Designing a nanobody against PTPN20

The target is human tyrosine-protein phosphatase non-receptor type 20 (PTPN20). The site is built mostly from loops, with small contributions from a helix and a strand.

Target sequence: IMQEFMALELKNLPGEFNSGNQPSNREKNRYRDILPYDSTRVPLGKSKDYINASYIRIVNCGEEYFYIATQGPLLSTIDDFWQMVLENNSNVIAMITREIEGGIIKCYHYWPISLKKPLELKHFRVFLENYQILQYFIIRMFQVVEKSTGTSHSVKQLQFTKWPDHGTPASADSFIKYIRYARKSHLTGPMVVHCSAGIGRTGVFLCVDVVFCAIVKNCSFNIMDIVAQMREQRSGMVQTKEQYHFCYDIVLEV

Starting nanobody: EVQLVESGGGVVQPGGSLRLSCAASGFTVLEWELYWYRQAAGIERELIASITSGGSTNYADSVKGRFTISRDNSENTMYLQMNSLRAEDTGLYYCVKGYRSYYDERYHLDHWGQGTLVTVSS

Modelled complex:
């Protein structure tokens, strides 16, 4: 496991980060050094505007699994985030972080606070229609209305709340249930997955989701290959050796 | 384009007060860690106050209790209220924006304003 992770760390991947490094886009990145590759970044609208987000396509046993891996939205990028979700027809957002961890803001509160007052954005209105607080994650149902057309879209957000400030969860069980629920909730578009930077916990989620789908189909899988595919499309996916080991730990429990 | 423009500097007698402003464009002041630095003649720039995106403040010992850093999102502006000014507070005051690096887990200085001069003299 450790040798596999070190081999992934040493691999020299070709790719450029020009869009994220443009002066006009630097303040759209939560972390200056976590950027999407130009070739896989998610464009916004006709002008292909910038958001710190990457398309991730993972192929296993002839099946393709499609995701958007992204940072936790900033206050200034909330409009961009919802635009991305709608333009890609995504119905599931998996949020693998609390808003504040260890006294540090990991993700801005990008959704409406209450059932009564919608979030008013430049081009959209976001309604919180229902929510359910479970022991290990929160389910939120949103209706997003595009102001210019009146078109509405249903989006389910699943916020995992049990990831520790440091390391990985001591028990894989709650995270397994979370991933399975997210997959069952998926209907359209790529699943949008984020933590704070959109590489660590996000990478673990994507890896384990693909493995679970492979097990259901009685297909083989290779965690190193899955992580290698992710890293070709967003730099640094599955950030630490502990997170990489956790992917194996989860598989052993299934 | 990120710009930081300081204003409010001037000449003041010891014991007096001044309020410095830093008008920001190209970013939202609430999202980033912001700083006030000062530079007296012949001395390295000194960090005197900071405010985090979450609103936590820190001050150099030399100004603690006398200076207050704040910000106003509606004006996209950071402020430094300076009370009980002393001769040693004389210097060029800079507004600075930070950025965050993920892998080294710390804030770095990014953009500096041109500075506004504060002179405390009797």
């Amino acid at each position: 496991i450790m040798q596999e992770f070190m081999a992934l760390e040493l691999k020299n991947l070709p790719g450029e980060f020009n869009s994220g490094n443009q002066p006009s886009n630097r303040e759209k990145n939560r972390y200056r050094d976590i950027l999407p590759y130009d070739s896989t970044r998610v464009p916004l609208g006709k002008s292909k505007d910038y958001i710190n987000a990457s398309y991730i396509r993972i192929v296993n046993c002839g099946e393709e699994y499609f995701y958007i891996a992204t940072q936790g939205p900033l206050l200034s990028t909330i409009d961009d985030f919802w635009q991305m979700v709608l333009e890609n027809n995504s119905n599931v957002i998996a949020m693998i972080t609390r808003e504040i961890e260890g006294g540090i803001i990991k993700c801005y509160h990008y959704w409406p606070i209450s059932l009564k007052k919608p979030l008013e954005l430049k081009h959209f209105r976001v309604f919180l229609e229902n929510y359910q607080i479970l022991q290990y994650f929160i389910i939120r149902m949103f209706q997003v209305v595009e102001k210019s057309t009146g078109t509405s879209h249903s989006v389910k957000q699943l916020q995992f709340t049990k990831w520790p400030d440091h390391g990985t969860p001591a028990s894989a069980d709650s995270f397994i249930k979370y991933i399975r629920y997210a997959r069952k909730s998926h209907l359209t578009g790529p699943m949008v997955v984020h933590c704070s930077a959109g590489i660590g916990r996000t990478g673990v989620f994507l890896c384990v989701d693909v493995v679970f789908c492979a097990i259901v189909k009685n297909c083989s899988f290779n965690i190193m290959d899955i992580v290698a595919q992710m890293r070709e499309q967003r730099s640094g996916m599955v950030q630490t050796k502990e997170q990489y080991h956790f992917c194996y730990d989860i598989v052993l429990e299934v | 384009e990120v710009q930081l423009v300081e204003s409010g500097g001037g000449v003041v007698q010891p014991g007096g007060s001044l309020r410095l402003s830093c008008a920001a464009s190209g970013f939202t002041v609430l999202e980033w860690e912001l700083y006030w630095y000062r530079q007296a003649a012949g001395i390295e720039r000194e960090l005197i106050a900071s405010i985090t995106s979450g609103g936590s403040t820190n001050y150099a010992d030399s100004v603690k209790g006398r200076f207050t850093i704040s910000r106003d999102n509606s004006e996209n502006t950071m402020y430094l209220q300076m009370n009980s000014l002393r001769a040693e507070d004389t210097g060029l005051y800079y507004c600075v924006k930070g950025y965050r690096s993920y892998y080294d887990e710390r804030y770095h200085l990014d953009h500096w304003g041109q500075g506004t001069l504060v002179t405390v003299s009797s």

All structures here are predicted, and each verdict on binding reflects a model's assessment of the interface, with nothing measured. Residues are numbered sequentially along each chain, without an antibody scheme.

At the start, the nanobody's first binding loop, CDR1, meets target Glu27, Leu74, Leu75 and Ser76. Its CDR3 runs along target Tyr31 to Ile34 and reaches Ala197, Ile199 and Gln239.

1. The first candidate pairs W32Y with G98D. In CDR1, Trp32 rests against target Glu27, while Gly98 in CDR3 has no stable target contact. The pair underperforms the start by a wide margin in silico. Tyr32 only grazes Glu27, and binder Lys97 and Glu31 lose their packing against target Glu27 and Leu75, respectively. A charged side chain in place of glycine may disturb CDR3, though neither substitution is tested alone.

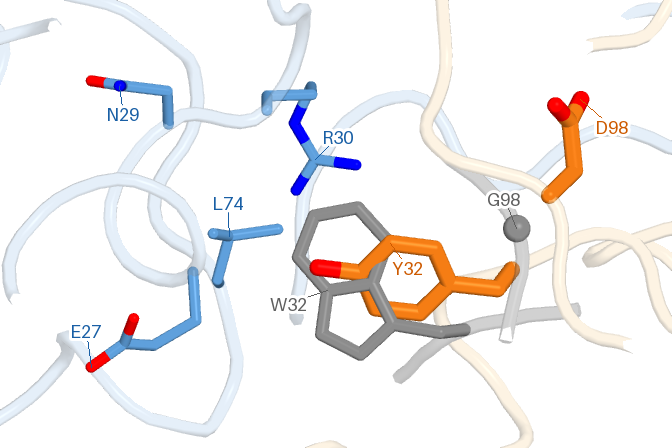
W32Y and G98D with target Glu27, Asn29, Arg30 and Leu74, showing old side chains in gray, new ones in orange and target residues in blue. Only one of the repeated predictions is pictured each time, with dashes for its possible hydrogen bonds; a bond that most other predictions lack is treated as absent in the text.

2. Again from the start, W32Y comes with S50A, S53D and G54S in CDR2 and Y107W in CDR3. Trp32 lies against target Glu27, Ser53 and Gly54 brush target Ile105, and Ser50 and Tyr107 make no lasting contact. In silico this candidate far outperforms the start, becoming the best design so far. Tyr32 packs against Glu27 and hydrogen-bonds to its backbone, Asp53 and Ser54 settle against Ile105, and binder Arg100 bonds to the Ile105 backbone. Closer packing and new hydrogen bonds plausibly share the credit. Tyr32 is evidently tolerated here, which casts suspicion on G98D in candidate 1.

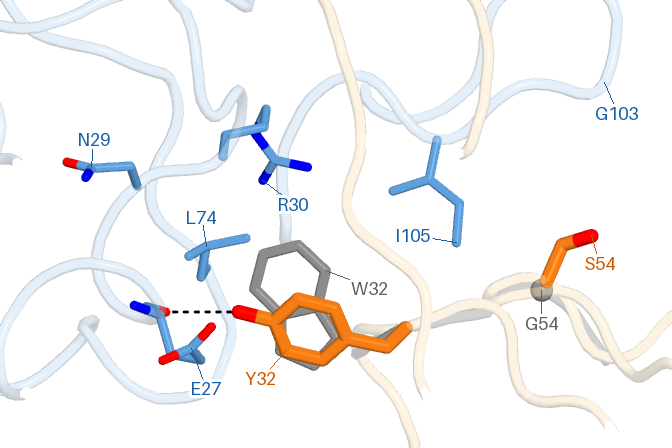
W32Y and G54S with target residues including Glu27, Gly103 and Ile105.

3. Next come T28I in CDR1 and S101T and H111V in CDR3. Thr28 skims target Leu75 and Ser76, Ser101 hydrogen-bonds to target Asp33, and His111 has no regular partner. Predicted binding is about the same, so nothing is kept. Ile28 leans on Ser76 and Thr101 trades the hydrogen bond for packing, while binder Phe27 and Glu31 each lose some contact. Gains and losses may cancel.

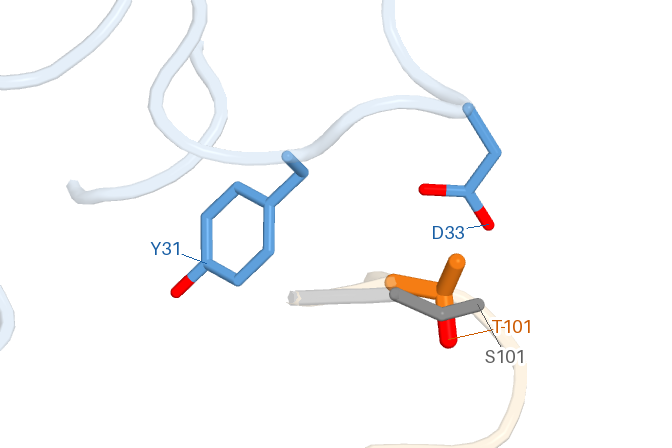
S101T with target Tyr31 and Asp33.

4. This candidate spans all three CDRs with L30T, A50S and H108Y. Of the old residues, only Leu30 reaches the target, lightly, at Leu75. The computed result is level with the best design so far, which stays. Thr30 is just as marginal and the other two remain unengaged, probably explaining the tie.

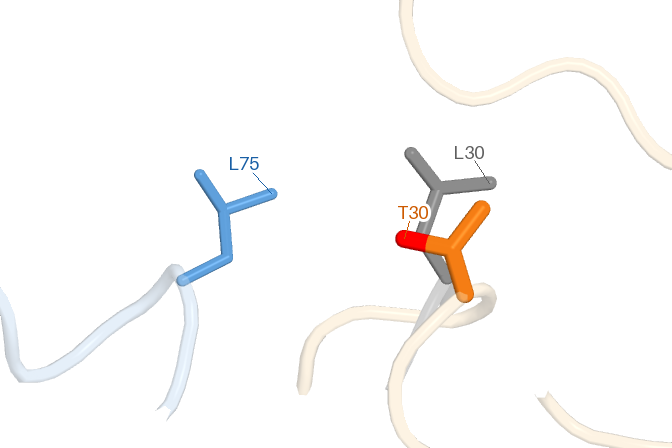
L30T with target Leu75.

5. S54R alone replaces the CDR2 serine that sits against target Ile105. It underperforms in silico and is dropped. Arg54 keeps Ile105 and also reaches target Ile100 and Gly103, so the contacts do not explain the loss. Confining a long, charged side chain beside hydrophobic residues may carry a cost.

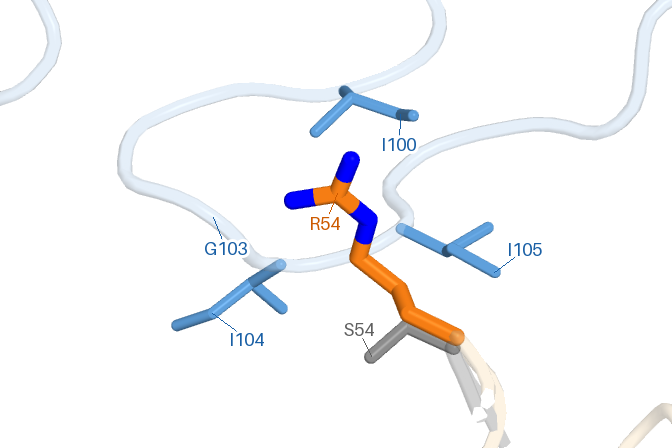
S54R with target Ile100, Gly103, Ile104 and Ile105.

6. V29I and E33H in CDR1 join S101T and R106K in CDR3. Among the replaced residues, only Ser101 holds a consistent contact, its hydrogen bond to target Asp33. The candidate slightly outperforms the best design so far in silico, and all four substitutions carry forward. Thr101 packs against Asp33, and binder Tyr103 gains target Ile199. Both changes also appear in candidate 3 without a benefit, so the other substitutions may contribute indirectly.

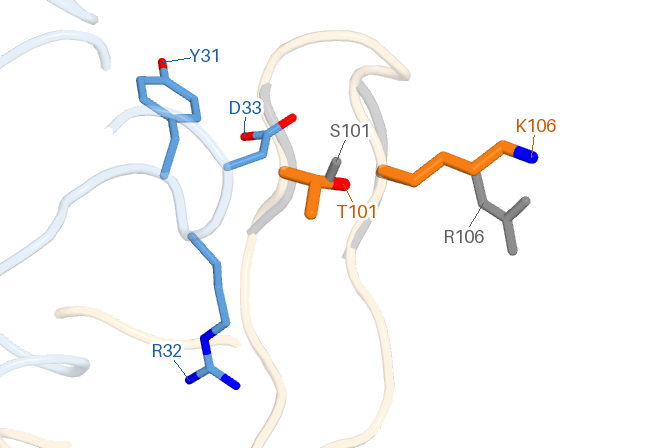
S101T and R106K with target Tyr31, Arg32 and Asp33.

7. I29V, L30R and H111V follow. Leu30 now lies against target Leu75, while Ile29 and His111 lack stable contacts. The prediction hardly moves, and the set is left behind. Arg30 retains Leu75 and hydrogen-bonds through its backbone to target Tyr108, apparently too small a gain to register.

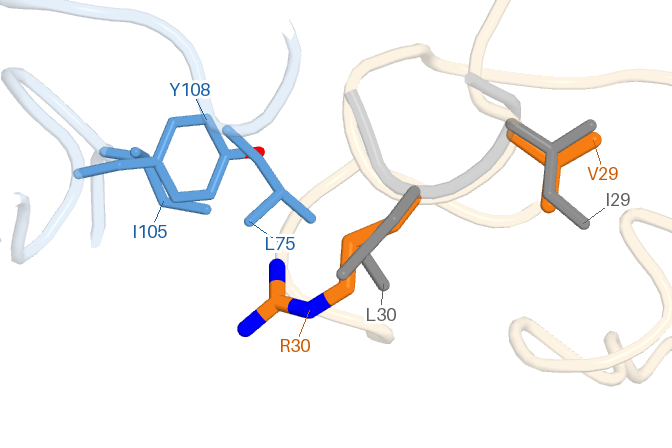
L30R and I29V with target Leu75, Ile105 and Tyr108.

8. Here L30R and H111V come with T28I. Thr28 only brushes target Leu75 and Ser76, Leu30 rests on Leu75, and His111 is unengaged. The result is a tie in silico, and the best design so far stands. The larger Ile28 packs against both Leu75 and Ser76, while Arg30 bonds to target Tyr108 but gives up Leu75, perhaps an even exchange.

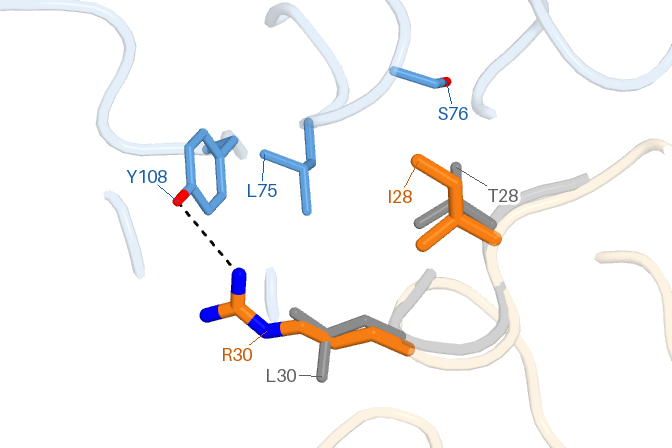
T28I and L30R with target Leu75, Ser76 and Tyr108.

9. T28I, I29V and L30R alter consecutive CDR1 residues. The outer two face target Leu75, Thr28 only loosely, and Ile29 has no firm contact. This candidate neither outperforms nor underperforms in silico and is not kept. Ile28 again covers target Leu75 and Ser76, but Arg30 makes only glancing contacts and binder Phe27 leaves target Glu27, which may offset the gain.

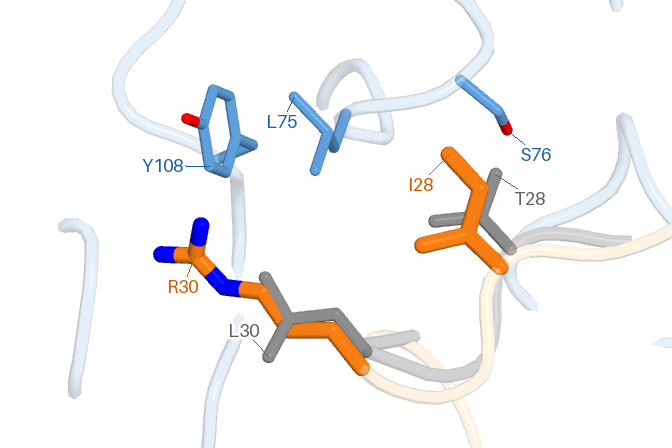
T28I and L30R beside target Leu75, Ser76 and Tyr108.

10. T28I, L30R and H111V are now combined with A50S. Thr28 skims target Leu75 and Ser76, Leu30 meets Leu75, and Ala50 and His111 have no steady partners. By a slight margin the candidate outperforms in silico and becomes the best design so far. Ile28 packs against Leu75 and Ser76, and the Arg30 backbone bonds to target Tyr108. Only A50S separates this from candidate 8, yet Ser50 makes no stable contact and brings no gain in candidate 4. Any effect it has seems small, indirect and dependent on context.

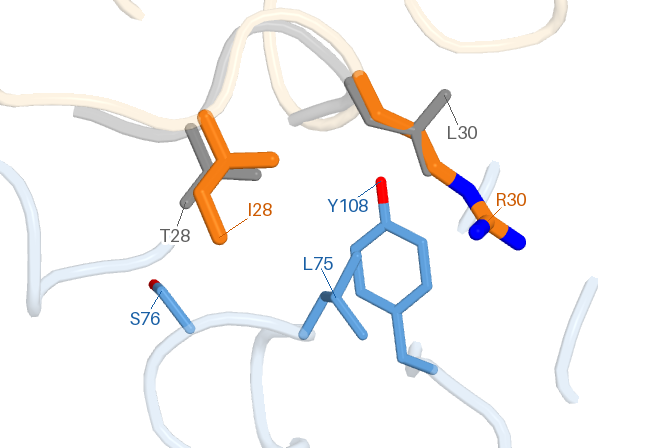
L30R and T28I with target Leu75, Ser76 and Tyr108.

11. T101Y puts an aromatic ring in CDR3, where threonine rests on target Asp33. The substitution underperforms in silico, so Thr101 stays. Tyr101 adds contact with target Arg32, but binder Tyr103 shifts from target Ile199 to Gln239, and binder Ser54 loses target Ile105. The ring may be too bulky to fit without displacing other contacts.

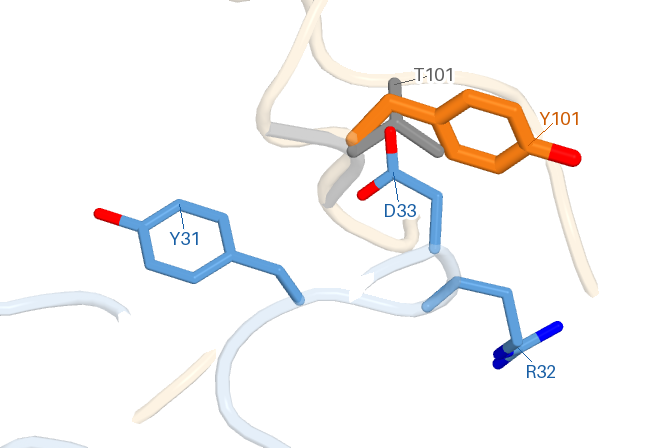
T101Y with target Tyr31, Arg32 and Asp33.

12. I29V alone shortens a CDR1 side chain with no lasting target contact. Modelled binding is essentially unchanged, and Ile29 remains. Valine makes no stable contact either, suggesting that the two branched residues are interchangeable here.

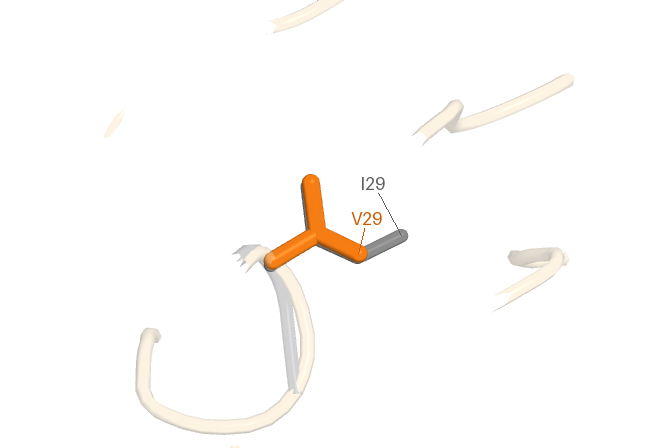
I29V, with no target residue close enough to draw.

13. I29V, S54R and V111H are tried together. Ser54 sits against target Ile105, while Ile29 and Val111 are unengaged. The candidate matches the best design so far in silico without replacing it. Arg54 contacts target Ile100, Gly103 and Ile105, this time also hydrogen-bonding to the Gly103 backbone. That bond might offset the cost seen in candidate 5, although the surrounding sequence differs too.

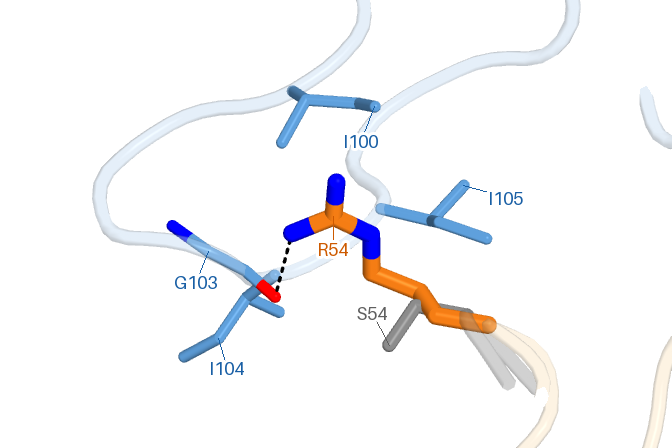
S54R beside target Ile100, Gly103, Ile104 and Ile105.

14. I28T, R30L and V111H restore three starting residues. Ile28 covers target Leu75 and Ser76, the Arg30 backbone bonds to target Tyr108, and Val111 has no regular partner. In silico the reversal slightly underperforms, and it is discarded. Thr28 and Leu30 merely graze the target, and the hydrogen bond disappears. Since Ser50 is still present, it seems insufficient alone to explain candidate 10's gain.

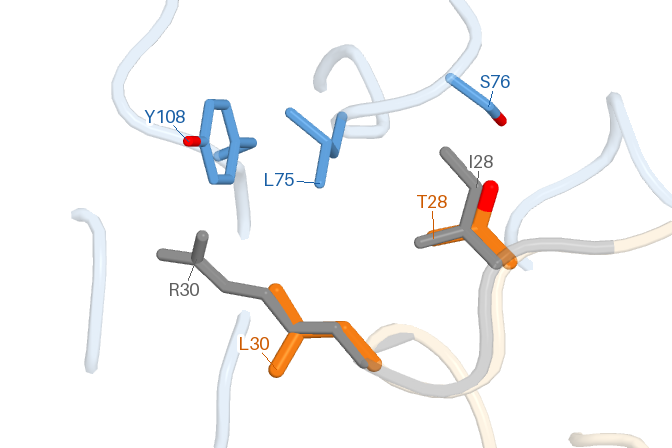
R30L and I28T with target Leu75, Ser76 and Tyr108.

15. T101Q and Y102I change neighbors in CDR3. Thr101 rests on target Asp33. Tyr102 nestles among target Tyr31, Ile34, Ala197, Ile199 and Gln239, hydrogen-bonding to Gln239 and, through its backbone, to Asp33. This candidate underperforms severely in silico and is rejected. The model cannot place the nanobody reliably, so no new contacts can be read. Losing the tyrosine's ring and hydroxyl is the likeliest cause, though T101Q may contribute.

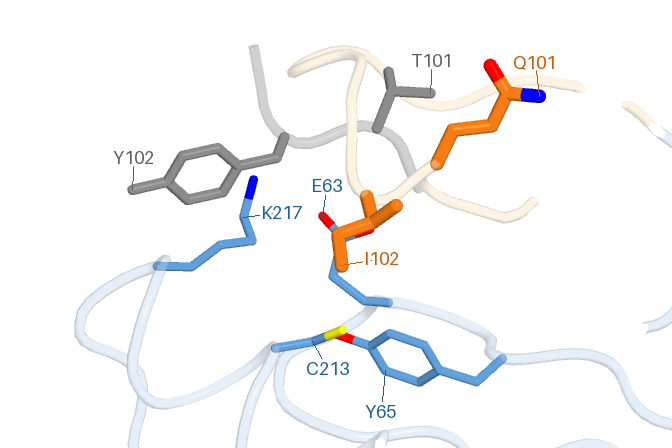
Y102I and T101Q, with the old binder laid onto the new pose and target Glu63, Tyr65, Cys213 and Lys217 drawn.

The best design overall is candidate 10, which far outperforms the start in silico and has a confidently predicted interface. It carries T28I, V29I, L30R, W32Y, E33H, S53D, G54S, S101T, R106K, Y107W and H111V, with position 50 back at its original serine.

Final nanobody: EVQLVESGGGVVQPGGSLRLSCAASGFIIREYHLYWYRQAAGIERELIASITDSGSTNYADSVKGRFTISRDNSENTMYLQMNSLRAEDTGLYYCVKGYRTYYDEKWHLDVWGQGTLVTVSS

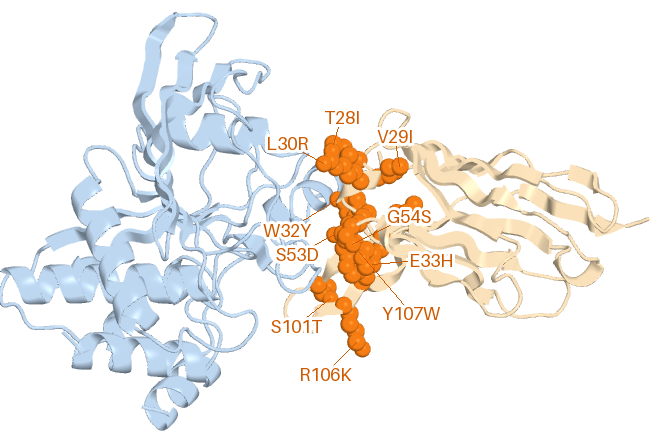
The final complex, with the target in pale blue, the binder in pale orange and side chains that differ from the start as orange spheres.

For this site, the predictions favor a CDR3 that sets Tyr102 among target Tyr31, Ile34, Ala197, Ile199 and Gln239, flanked by Tyr103 and a small serine or threonine at 101. Binder Arg100 supplies hydrogen bonds to the target backbone, while binder Lys97 and Asp110 form salt bridges with target Glu27 and Arg32, although these three are never varied.

In CDR1, the favored design has Glu31 bonding to target Leu75 and Ser76, and Tyr32 bonding to the backbone of target Glu27. The largest predicted gain comes from the group that includes Tyr32 and the compact CDR2 residues Asp53 and Ser54, which lie against target Ile105. Binder Ile28 and Arg30 offer at most a slight benefit, and only in combination.

The predictions argue against tyrosine at binder position 101 and show no advantage for arginine at 54. Less directly, because each comes with a second substitution, they also warn against aspartate at 98 and isoleucine in place of Tyr102.